Designing a nanobody against a glycerol dehydratase reactivase subunit

The target is a glycerol dehydratase reactivase beta/small subunit family protein from an unclassified Haladaptatus.

Target sequence, possibly a single domain: MSNTVPSLRPQILVYHHGGRCDVLDFVEYGIEEEGVPWQVERIPRDELLMVANMAAEDSRLGIGIAIGDGNPSRIVLQHERMPEEQPIFDLSSPTTTQARLLGANSARLAKRTPLKRIRE

Starting nanobody, numbered sequentially rather than by an antibody scheme: EVQLVESGGGLVQPGGSLRLSCVGSGRTFENGRSGWYRQAPGQEPEFLARIYKSGFLRYADSVKGRFTISRDLAKSTVYLQMDYLKPEDTAVYYCNAKISGYSDEAWGQGTQVTVSS

The predicted pose of the binder on its target:
């Protein structure tokens, strides 16, 4: 019966390397403002392009975000249909404004609405 | 329509080995991720292993070192090699797959594995 097998919820997946940080918080604010469900999980791996791809492939929405809290910090937004080396966004040392816009764009990608411009 | 068919289950003694196969329709495994879950009676389903489109592998801690996922894209088949089987491994084993760009996951009907004297 179909309800005896686990049904993964359609969510944007956010994988972060370290502890909570401002970048993660503002990514979540951006997703929440656009009204798409998401889930955060800690994946302590430095290969952020690979981690973003894993998140996108794990997501039933096909959308993943990887957040590195190194020096410099980094966020990567990926869709499961894109090559690992060609993420949608790959931001080094993002501001909280840029993190929030990236979060919003992940949700807009799921909704197939136009993406917001992210200015350097 | 994606169709997945598991085979290779059966009765095995503790310490034994089994190799499960999951045959998928078309280019299912080439274009997405696939993996294995199991469910024992009265328990929640348990993730075991996943192979990503790129070939990268992920395992649950409970089976790391004993189970190996692999695939043969030419045969449209994903495998689960299970070694050092224990009575706790008794369950119905399910193959699943998700093709990139589609929202639904495909599931097989399952194959029973019983580890018992």
């Amino acid at each position: 019966m179909s309800n005896t097998v686990p049904s993964l919820r359609p969510q944007i997946l956010v994988y972060h390397h370290g502890g909570r940080c401002d970048v993660l918080d503002f990514v979540e604010y951006g997703i929440e403002e656009e009204g798409v469900p998401w889930q955060v999980e800690r994946i302590p791996r430095d290969e952020l392009l690979m981690v973003a791809n894993m998140a996108a492939e794990d997501s039933r929405l096909g959308i993943g975000i990887a957040i590195g809290d190194g020096n410099p910090s980094r966020i990567v937004l990926q869709h499961e249909r894109m090559p690992e080396e060609q993420p949608i966004f790959d931001l080094s040392s993002p501001t909280t404004t840029q993190a929030r816009l990236l979060g919003a764009n992940s949700a807009r990608l799921a909704k197939r609405t136009p993406l917001k411009r992210i200015r350097e | 329509e994606v169709q997945l068919v598991e085979s290779g289950g059966g009765l095995v003694q503790p310490g034994g080995s089994l190799r499960l196969s999951c045959v998928g329709s078309g280019r299912t495994f080439e274009n997405g991720r696939s993996g294995w879950y199991r469910q024992a009676p009265g328990q929640e389903p348990e993730f075991l292993a996943r192979i990503y489109k790129s070939g990268f592998l992920r395992y649950a801690d409970s089976v790391k070192g004993r189970f190996t996922i692999s695939r043969d894209l030419a045969k449209s088949t994903v495998y689960l090699q299970m070694d050092y089987l224990k009575p706790e491994d008794t369950a119905v084993y399910y193959c699943n797959a998700k093709i990139s760009g589609y929202s639904d996951e495909a599931w097989g009907q399952g194959t029973q594995v019983t580890v018992s004297s």

All structures and binding effects described here are computed, not measured.

The first step makes three substitutions in the binder: Ser54Lys, Phe56Ile and Ser100Tyr. In CDR2, Ser54 has no lasting contact and Phe56 rests against the target's Arg45, Met50 and Met54, while Ser100 in CDR3 meets target Glu80. Can you tell me if these changes compromise binding? They are predicted to, so the starting design remains the baseline. The variant cannot be placed reliably on the target. Losing the aromatic ring beside the methionines may matter, but no substitution can be singled out.

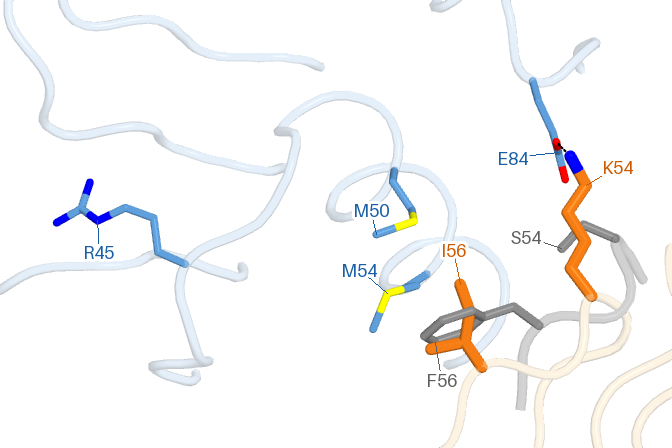
Phe56Ile and Ser54Lys near Arg45, Met50 and Met54, with old side chains gray, new ones orange and target residues blue. Here and below, any dashes link polar atoms that lie close in one sampled model; the discussion ignores those that don't recur across predictions.

Binder Arg50 forms a salt bridge with target Asp58, and binder Tyr52 hydrogen-bonds to that aspartate while lying against the target's Met54 and Glu57. Gly101 bonds through its backbone to target Glu80. If Arg50Lys, Tyr52Met, Gly101Glu and, at the ring just discussed, Phe56Tyr were made, would you expect a stronger or weaker binder? Weaker, by prediction, and again no dependable complex emerges. Methionine lacks tyrosine's hydroxyl, and a glutamate near target Glu80 could be repelled, so either may contribute.

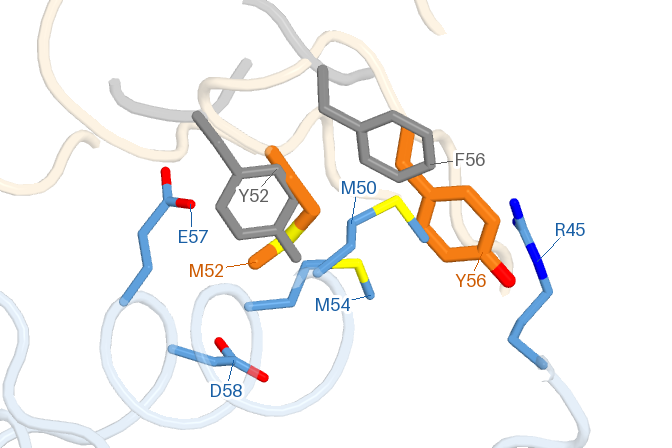
Tyr52Met and Phe56Tyr beside the target's Arg45, Met54, Glu57 and Asp58.

In CDR3, Ile99 has no steady partner, Gly101 has its backbone bond to target Glu80, and Tyr102 only grazes that glutamate. Is the Ile99Glu, Gly101Arg, Tyr102Ser variant predicted to strengthen or weaken binding? It is predicted to strengthen it, and becomes the baseline.

The binder shifts, and Arg101 lies along the target's Arg81, Met82 and Pro83, while Glu99 and Ser102 touch little. Binder Tyr37 reaches target Leu8, and binder Arg33 gains a salt bridge with target Asp58, although binder Lys53 loses its backbone bond to target Glu57. Arginine's long side chain probably covers loop surface that glycine cannot, but this step does not separate the three changes.

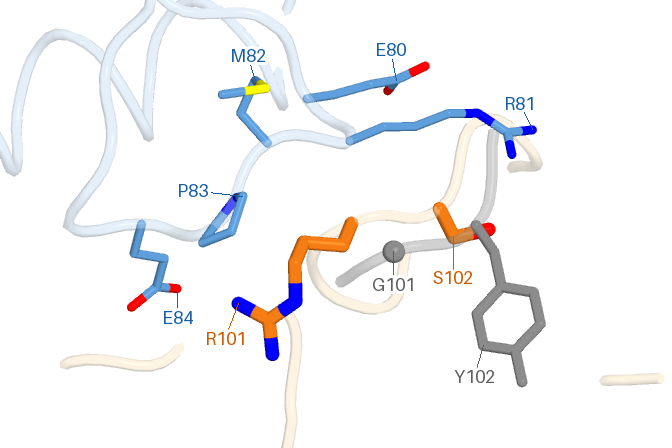
Gly101Arg and Tyr102Ser by target residues Glu80 to Glu84, with the old binder overlaid on the new position.

Binder Arg50 and Tyr52 both hold target Asp58, and Arg101 now lines the target loop. Do Arg50Phe, Tyr52Trp and Arg101Gln compromise binding? Yes, predicted binding weakens. The binder moves, and although both new rings touch target Asp58, the salt bridge and hydrogen bond from these positions vanish. Gln101 keeps the target's Arg81 and Pro83 but not Met82. Covering a carboxylate while removing its polar partners is a plausible cost.

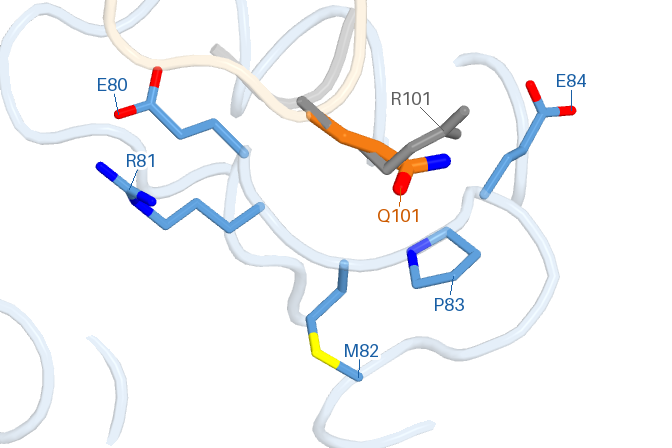
Arg101Gln beside the target's Arg81, Met82 and Pro83.

In this baseline, Tyr52 contacts the target's Met54 and Asp58, Phe56 contacts Arg45 and Met54, and Ser100 brushes target Glu57. With Tyr52Arg, Phe56Tyr and Ser100Met, would you call the result stronger or weaker? The prediction is weaker. Arg52 forms salt bridges with the target's Glu57 and Asp58, while Tyr56 and Met100 keep their predecessors' contacts. Binder Lys98 trades packing against target Glu57 for a bond to its backbone. These contacts offer no clear explanation for the loss.

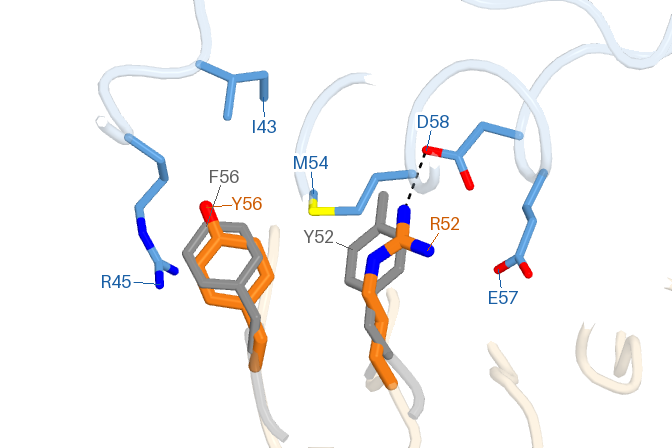
Tyr52Arg and Phe56Tyr near the target's Arg45, Met54, Glu57 and Asp58.

Arg33, in CDR1, hydrogen-bonds to the backbone of target Glu57 and pairs with target Asp58. Is Arg33His predicted to strengthen or weaken binding? Predicted to strengthen it, so histidine joins the baseline. His33 simply sits against target Glu57, and binder Arg101 loses touch with target Arg81. The gain belongs to this substitution, though the contacts do not explain it. Perhaps a compact, mostly neutral ring fits better where binder Arg50 and Arg58 already supply charge to target Asp58.

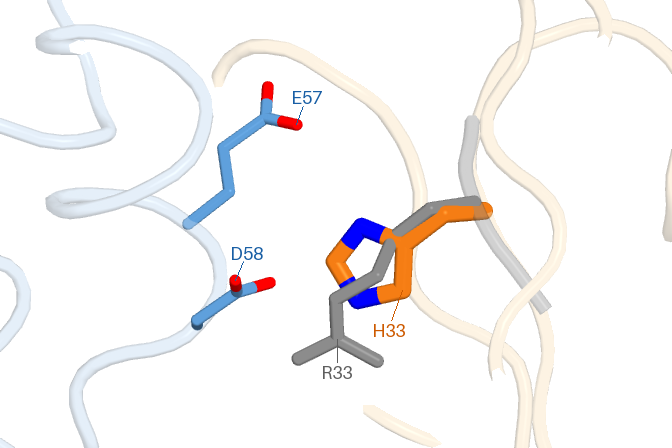
Arg33His next to the target's Glu57 and Asp58.

Binder Lys98 leans on target Glu57 and forms a salt bridge with target Glu80. Ser100 skims the same Glu57, and Arg50 and Tyr52 still engage target Asp58. Can you tell whether Arg50Ala, Tyr52Gly, Lys98Gly and Ser100Gln compromise binding? They do, with a large predicted loss and no trustworthy placement. Stripping away side chains that serve these acidic residues probably leaves too little to orient the binder.

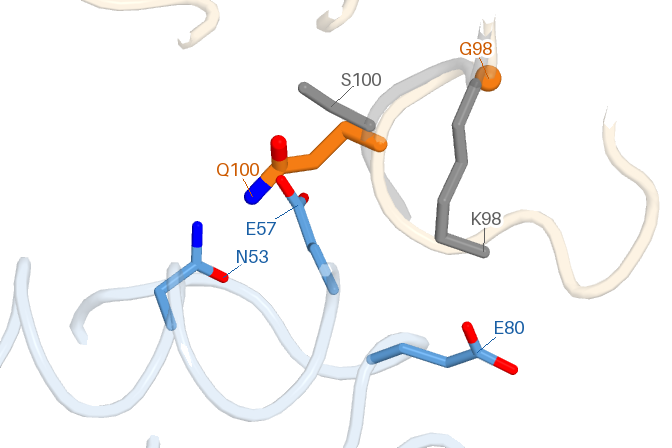
Ser100Gln and Lys98Gly near the target's Asn53, Glu57 and Glu80, with the variant overlaid on the earlier design's position.

The binder's CDR3 serines touch the target only lightly: Ser100 at Glu57, Ser102 at Glu80, and Ser103 at Glu80 and Arg81. If Ser100Arg, Ser102Thr and Ser103Val were made, would you expect stronger or weaker binding? Weaker is the prediction. Arg100 pairs with target Glu57 and hydrogen-bonds to the target's Asn53 and Met82 backbone, while Thr102 and Val103 stay peripheral. However, binder Lys98 comes off target Glu57, and Arg101 moves from target Pro83 to Arg81. The new arginine may gain its contacts at its neighbors' expense.

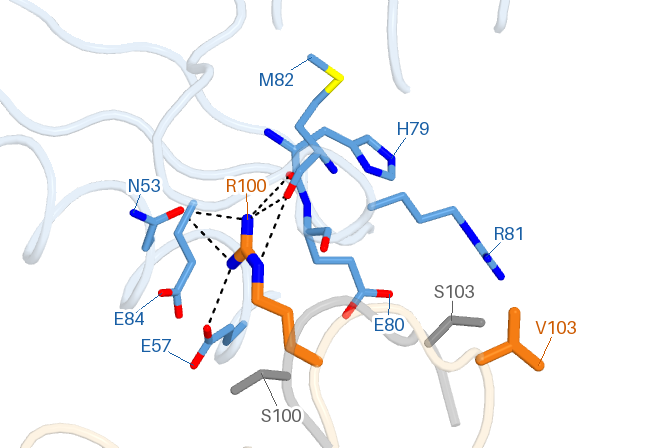
Ser100Arg and Ser103Val among the target's Asn53, Glu57, Glu80, Arg81 and Met82.

Binder Arg58 bridges to the target's Glu41 and Asp58, hydrogen-bonds to its Tyr15 and rests on its Ile43. His33 meets target Glu57, and Arg101 meets target Pro83. Is the His33Arg, Arg58Leu, Arg101Lys variant predicted to bind more or less strongly? Much less strongly. Leu58 retains only a faint touch on target Ile43. Arg33 recovers its old bonds, and Lys101 leaves target Pro83 for the target's Asn53, Glu57, Arg81 and Met82. Losing the polar network at binder position 58 is a likely cause, alongside reversing the favorable change at 33.

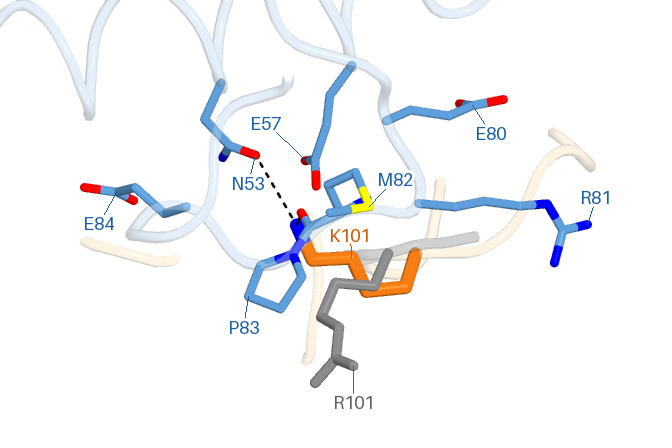
Arg101Lys among the target's Asn53, Glu57, Arg81, Met82 and Pro83.

Binder Arg50 and Arg58 share target Asp58, while Ser102 and Ser103 sit at the fringe of target Glu80. Do Arg50Lys, Arg58Val, Ser102Arg and Ser103Tyr compromise binding? Yes, predicted binding falls sharply. Lys50 preserves its salt bridge, and Arg102 and Tyr103 remain marginal, but Val58 holds nothing steadily. Binder Arg101 also slips off target Pro83. Valine is short and uncharged, so losing the links to the target's Tyr15, Glu41 and Asp58 is the likeliest explanation.

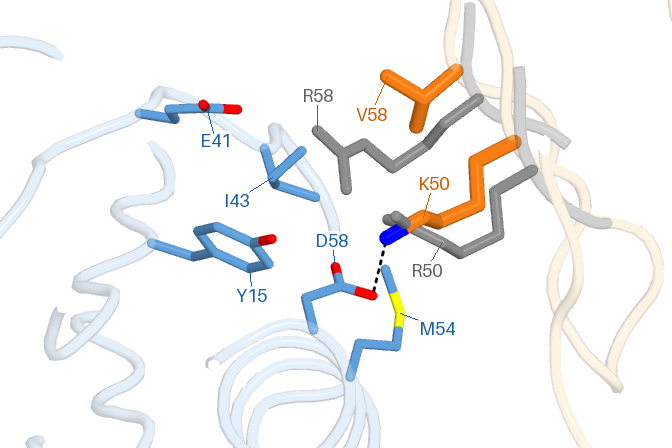
Arg58Val and Arg50Lys facing the target's Tyr15, Glu41, Ile43 and Asp58.

Binder Glu30, Ser54 and Asp104 have no stable contacts in the baseline, and Ser100 just reaches target Glu57. With Glu30Ser, Ser54Asn, Ser100Val and Asp104Glu, would you call the binder stronger or weaker? Stronger, by prediction, and all four carry forward.

The new residues touch little: Asn54 grazes target Met50, and Val100 grazes target Glu57. That glutamate, however, gains a salt bridge from binder Lys98 and a hydrogen bond from the Arg101 backbone. The gain comes despite binder Arg58 leaving target Ile43 and binder Arg50 nearing the like-charged target Arg60. The effect may be indirect, through how CDR3 settles, and cannot be assigned to one substitution.

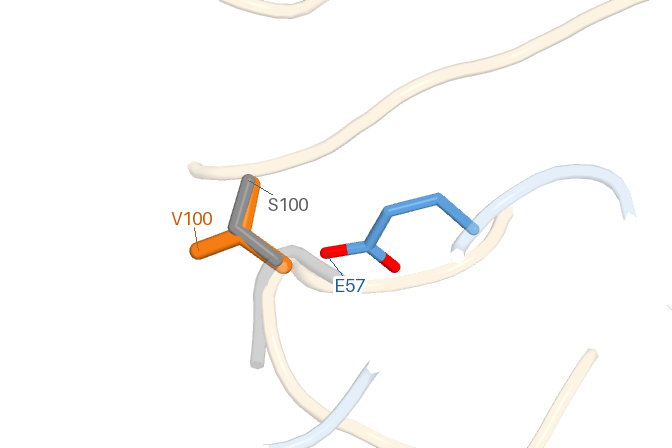
Ser100Val beside target Glu57.

His33 lies against target Glu57, Tyr52 donates its hydrogen bond to target Asp58, and binder Arg58 links the target's Tyr15, Glu41 and Asp58. Is the His33Asn, Tyr52Phe, Arg58Trp variant predicted to strengthen or weaken binding? It is predicted to weaken it greatly, and no credible complex results. Phenylalanine lacks the hydroxyl and tryptophan lacks the charge, so target Asp58 probably loses support from both positions.

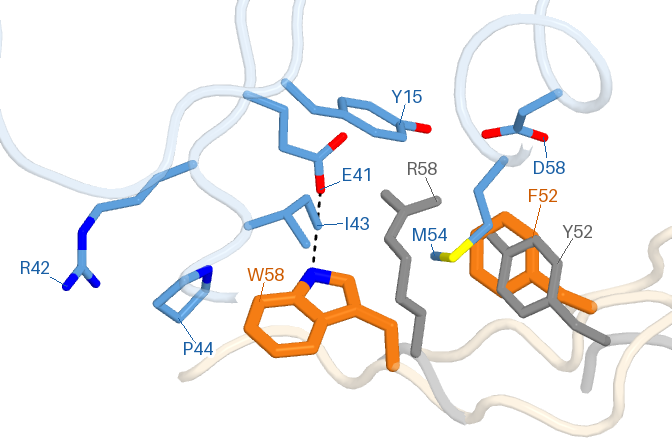
Arg58Trp and Tyr52Phe near the target's Tyr15, Glu41, Met54 and Asp58.

Arg101 now spans the target's Arg81, Met82 and Pro83, with its backbone bonded to target Glu57. Can you tell me if Arg101Gly alone compromises binding? It does, severely, in the prediction. Gly101 returns to bonding with target Glu80, the binder shifts, and its framework residues Tyr37 and Pro45 lose target Leu8. This isolates the arginine's value and suggests that it helps seat the whole nanobody.

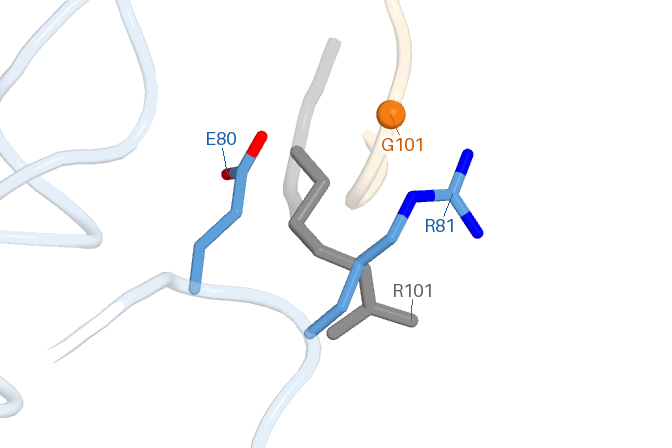
Arg101Gly near the target's Glu80 and Arg81, with the old binder overlaid on the new position.

Tyr52 rests on the target's Met54 and Asp58 and hydrogen-bonds to the latter. If Tyr52Arg were made by itself, would you expect a stronger or weaker binder? A much weaker one is predicted. Arg52 keeps target Met54 and pairs with the target's Glu57 and Asp58, but binder Lys98 loses its salt bridge to that Glu57. A flexible cation may compete with nearby positive residues, whereas tyrosine supplies a rigid ring and an uncharged hydrogen bond.

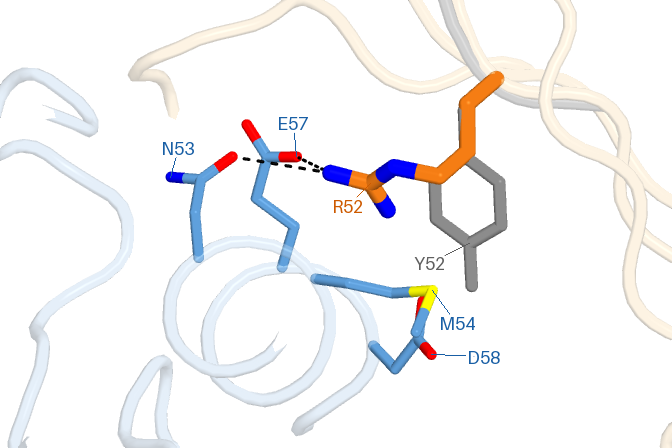
Tyr52Arg beside the target's Met54, Glu57 and Asp58.

Binder Glu105 forms a salt bridge with target Arg60, Phe56 covers the target's Arg45 and Met54, and the binder's Tyr52 and Arg58 bond to target Asp58. Are Tyr52Leu, Phe56Trp, Arg58Ile and Glu105Leu predicted to strengthen or weaken binding? To weaken it substantially, leaving the binder without a reliable placement. Hydrophobic side chains probably cannot stand in for the polar partners of these charged target residues.

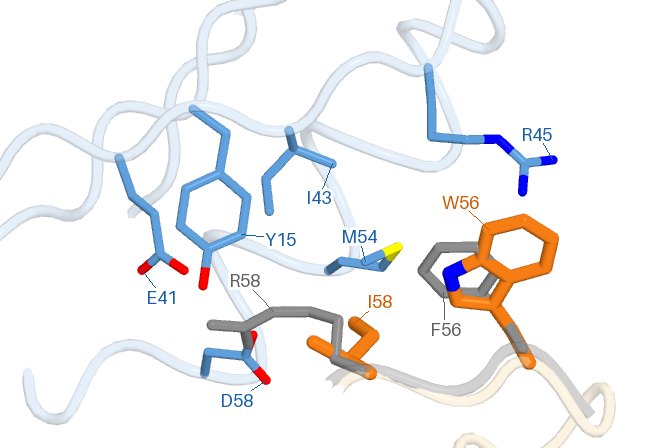
Arg58Ile and Phe56Trp near the target's Glu41, Arg45, Met54 and Asp58, with the variant overlaid on the earlier design's position.

Arg101 runs along the target loop from Arg81 to Pro83. Does Arg101Trp compromise binding? Yes, predicted binding drops, though less than with glycine. Trp101 touches target Arg81 and bonds to it through its own backbone, but misses the target's Met82 and Pro83. The binder shifts and again loses its framework contacts with target Leu8. Bulk alone seems unable to replace arginine's reach and shape.

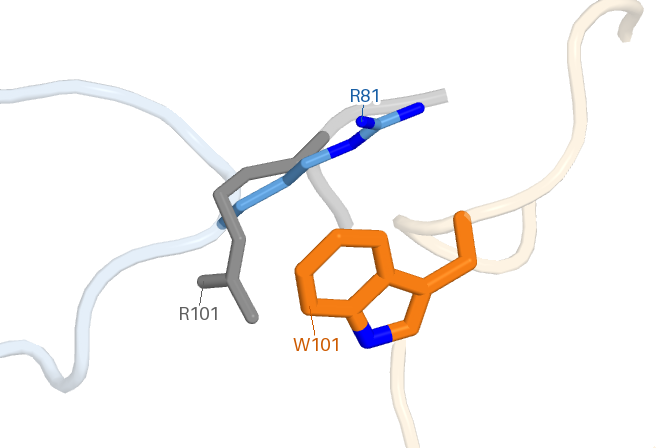
Arg101Trp beside target Arg81, with the old binder overlaid on the new position.

In CDR2, Tyr52 and Phe56 share target Met54, while Arg58 holds the target's Tyr15, Glu41 and Asp58. With Tyr52Gly, Phe56Tyr and Arg58Tyr, would you call the result stronger or weaker? Far weaker, by prediction, with no convincing bound arrangement. Glycine removes both ring and hydroxyl, and tyrosine cannot form arginine's salt bridges, which together probably undo the hold on target Asp58.

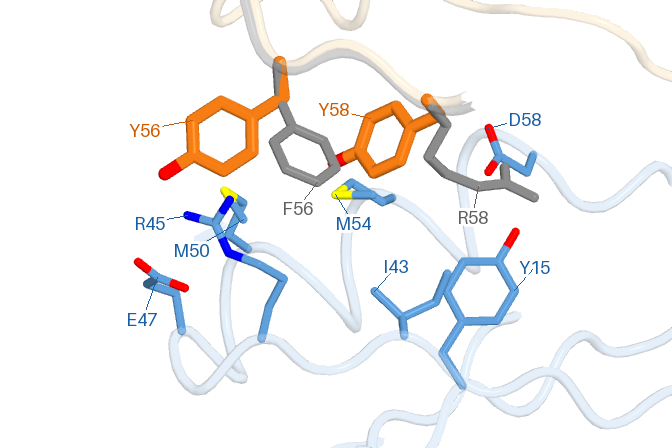
Arg58Tyr and Phe56Tyr near the target's Tyr15, Arg45, Met54 and Asp58, with the variant overlaid on the earlier design's position.

The best design carries Glu30Ser, Arg33His, Ser54Asn, Ile99Glu, Ser100Val, Gly101Arg, Tyr102Ser and Asp104Glu. It is predicted to bind far better than the start, with moderate confidence in the modelled interface.

Its sequence is: EVQLVESGGGLVQPGGSLRLSCVGSGRTFSNGHSGWYRQAPGQEPEFLARIYKNGFLRYADSVKGRFTISRDLAKSTVYLQMDYLKPEDTAVYYCNAKEVRSSEEAWGQGTQVTVSS

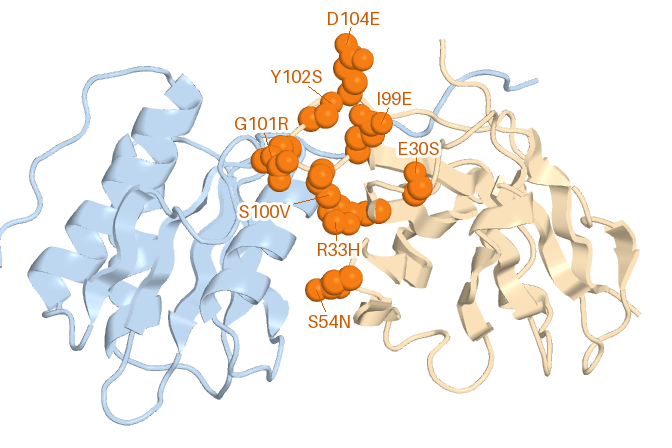
The whole final complex, with the target pale blue, the binder pale orange and side chains that differ from the start as orange spheres.

The predictions favor a binder that meets the target's helical Glu57 and Asp58 with carefully placed partners. Single substitutions support binder Tyr52, whose ring and hydroxyl suit the target's Met54 and Asp58, and a compact histidine over arginine at binder position 33. They also support Arg101, long enough to follow the target loop from Arg81 to Pro83.

Grouped substitutions suggest keeping positive side chains at binder position 50 for target Asp58, at 58 for the target's Glu41 and Asp58, and at 98 for its Glu57 and Glu80. The modelled interface also uses aromatic Phe56 against the target's Arg45 and Met54, and acidic Glu105 against target Arg60. Framework Tyr37, Pro45, Tyr94 and Trp107 provide hydrophobic cover for the target's Val5, Pro6 and Leu8.

The predictions disfavor removing the polar partners at binder positions 52 and 58, replacing Arg101 with glycine or tryptophan, and adding arginines around target Glu57 simply to gain salt bridges.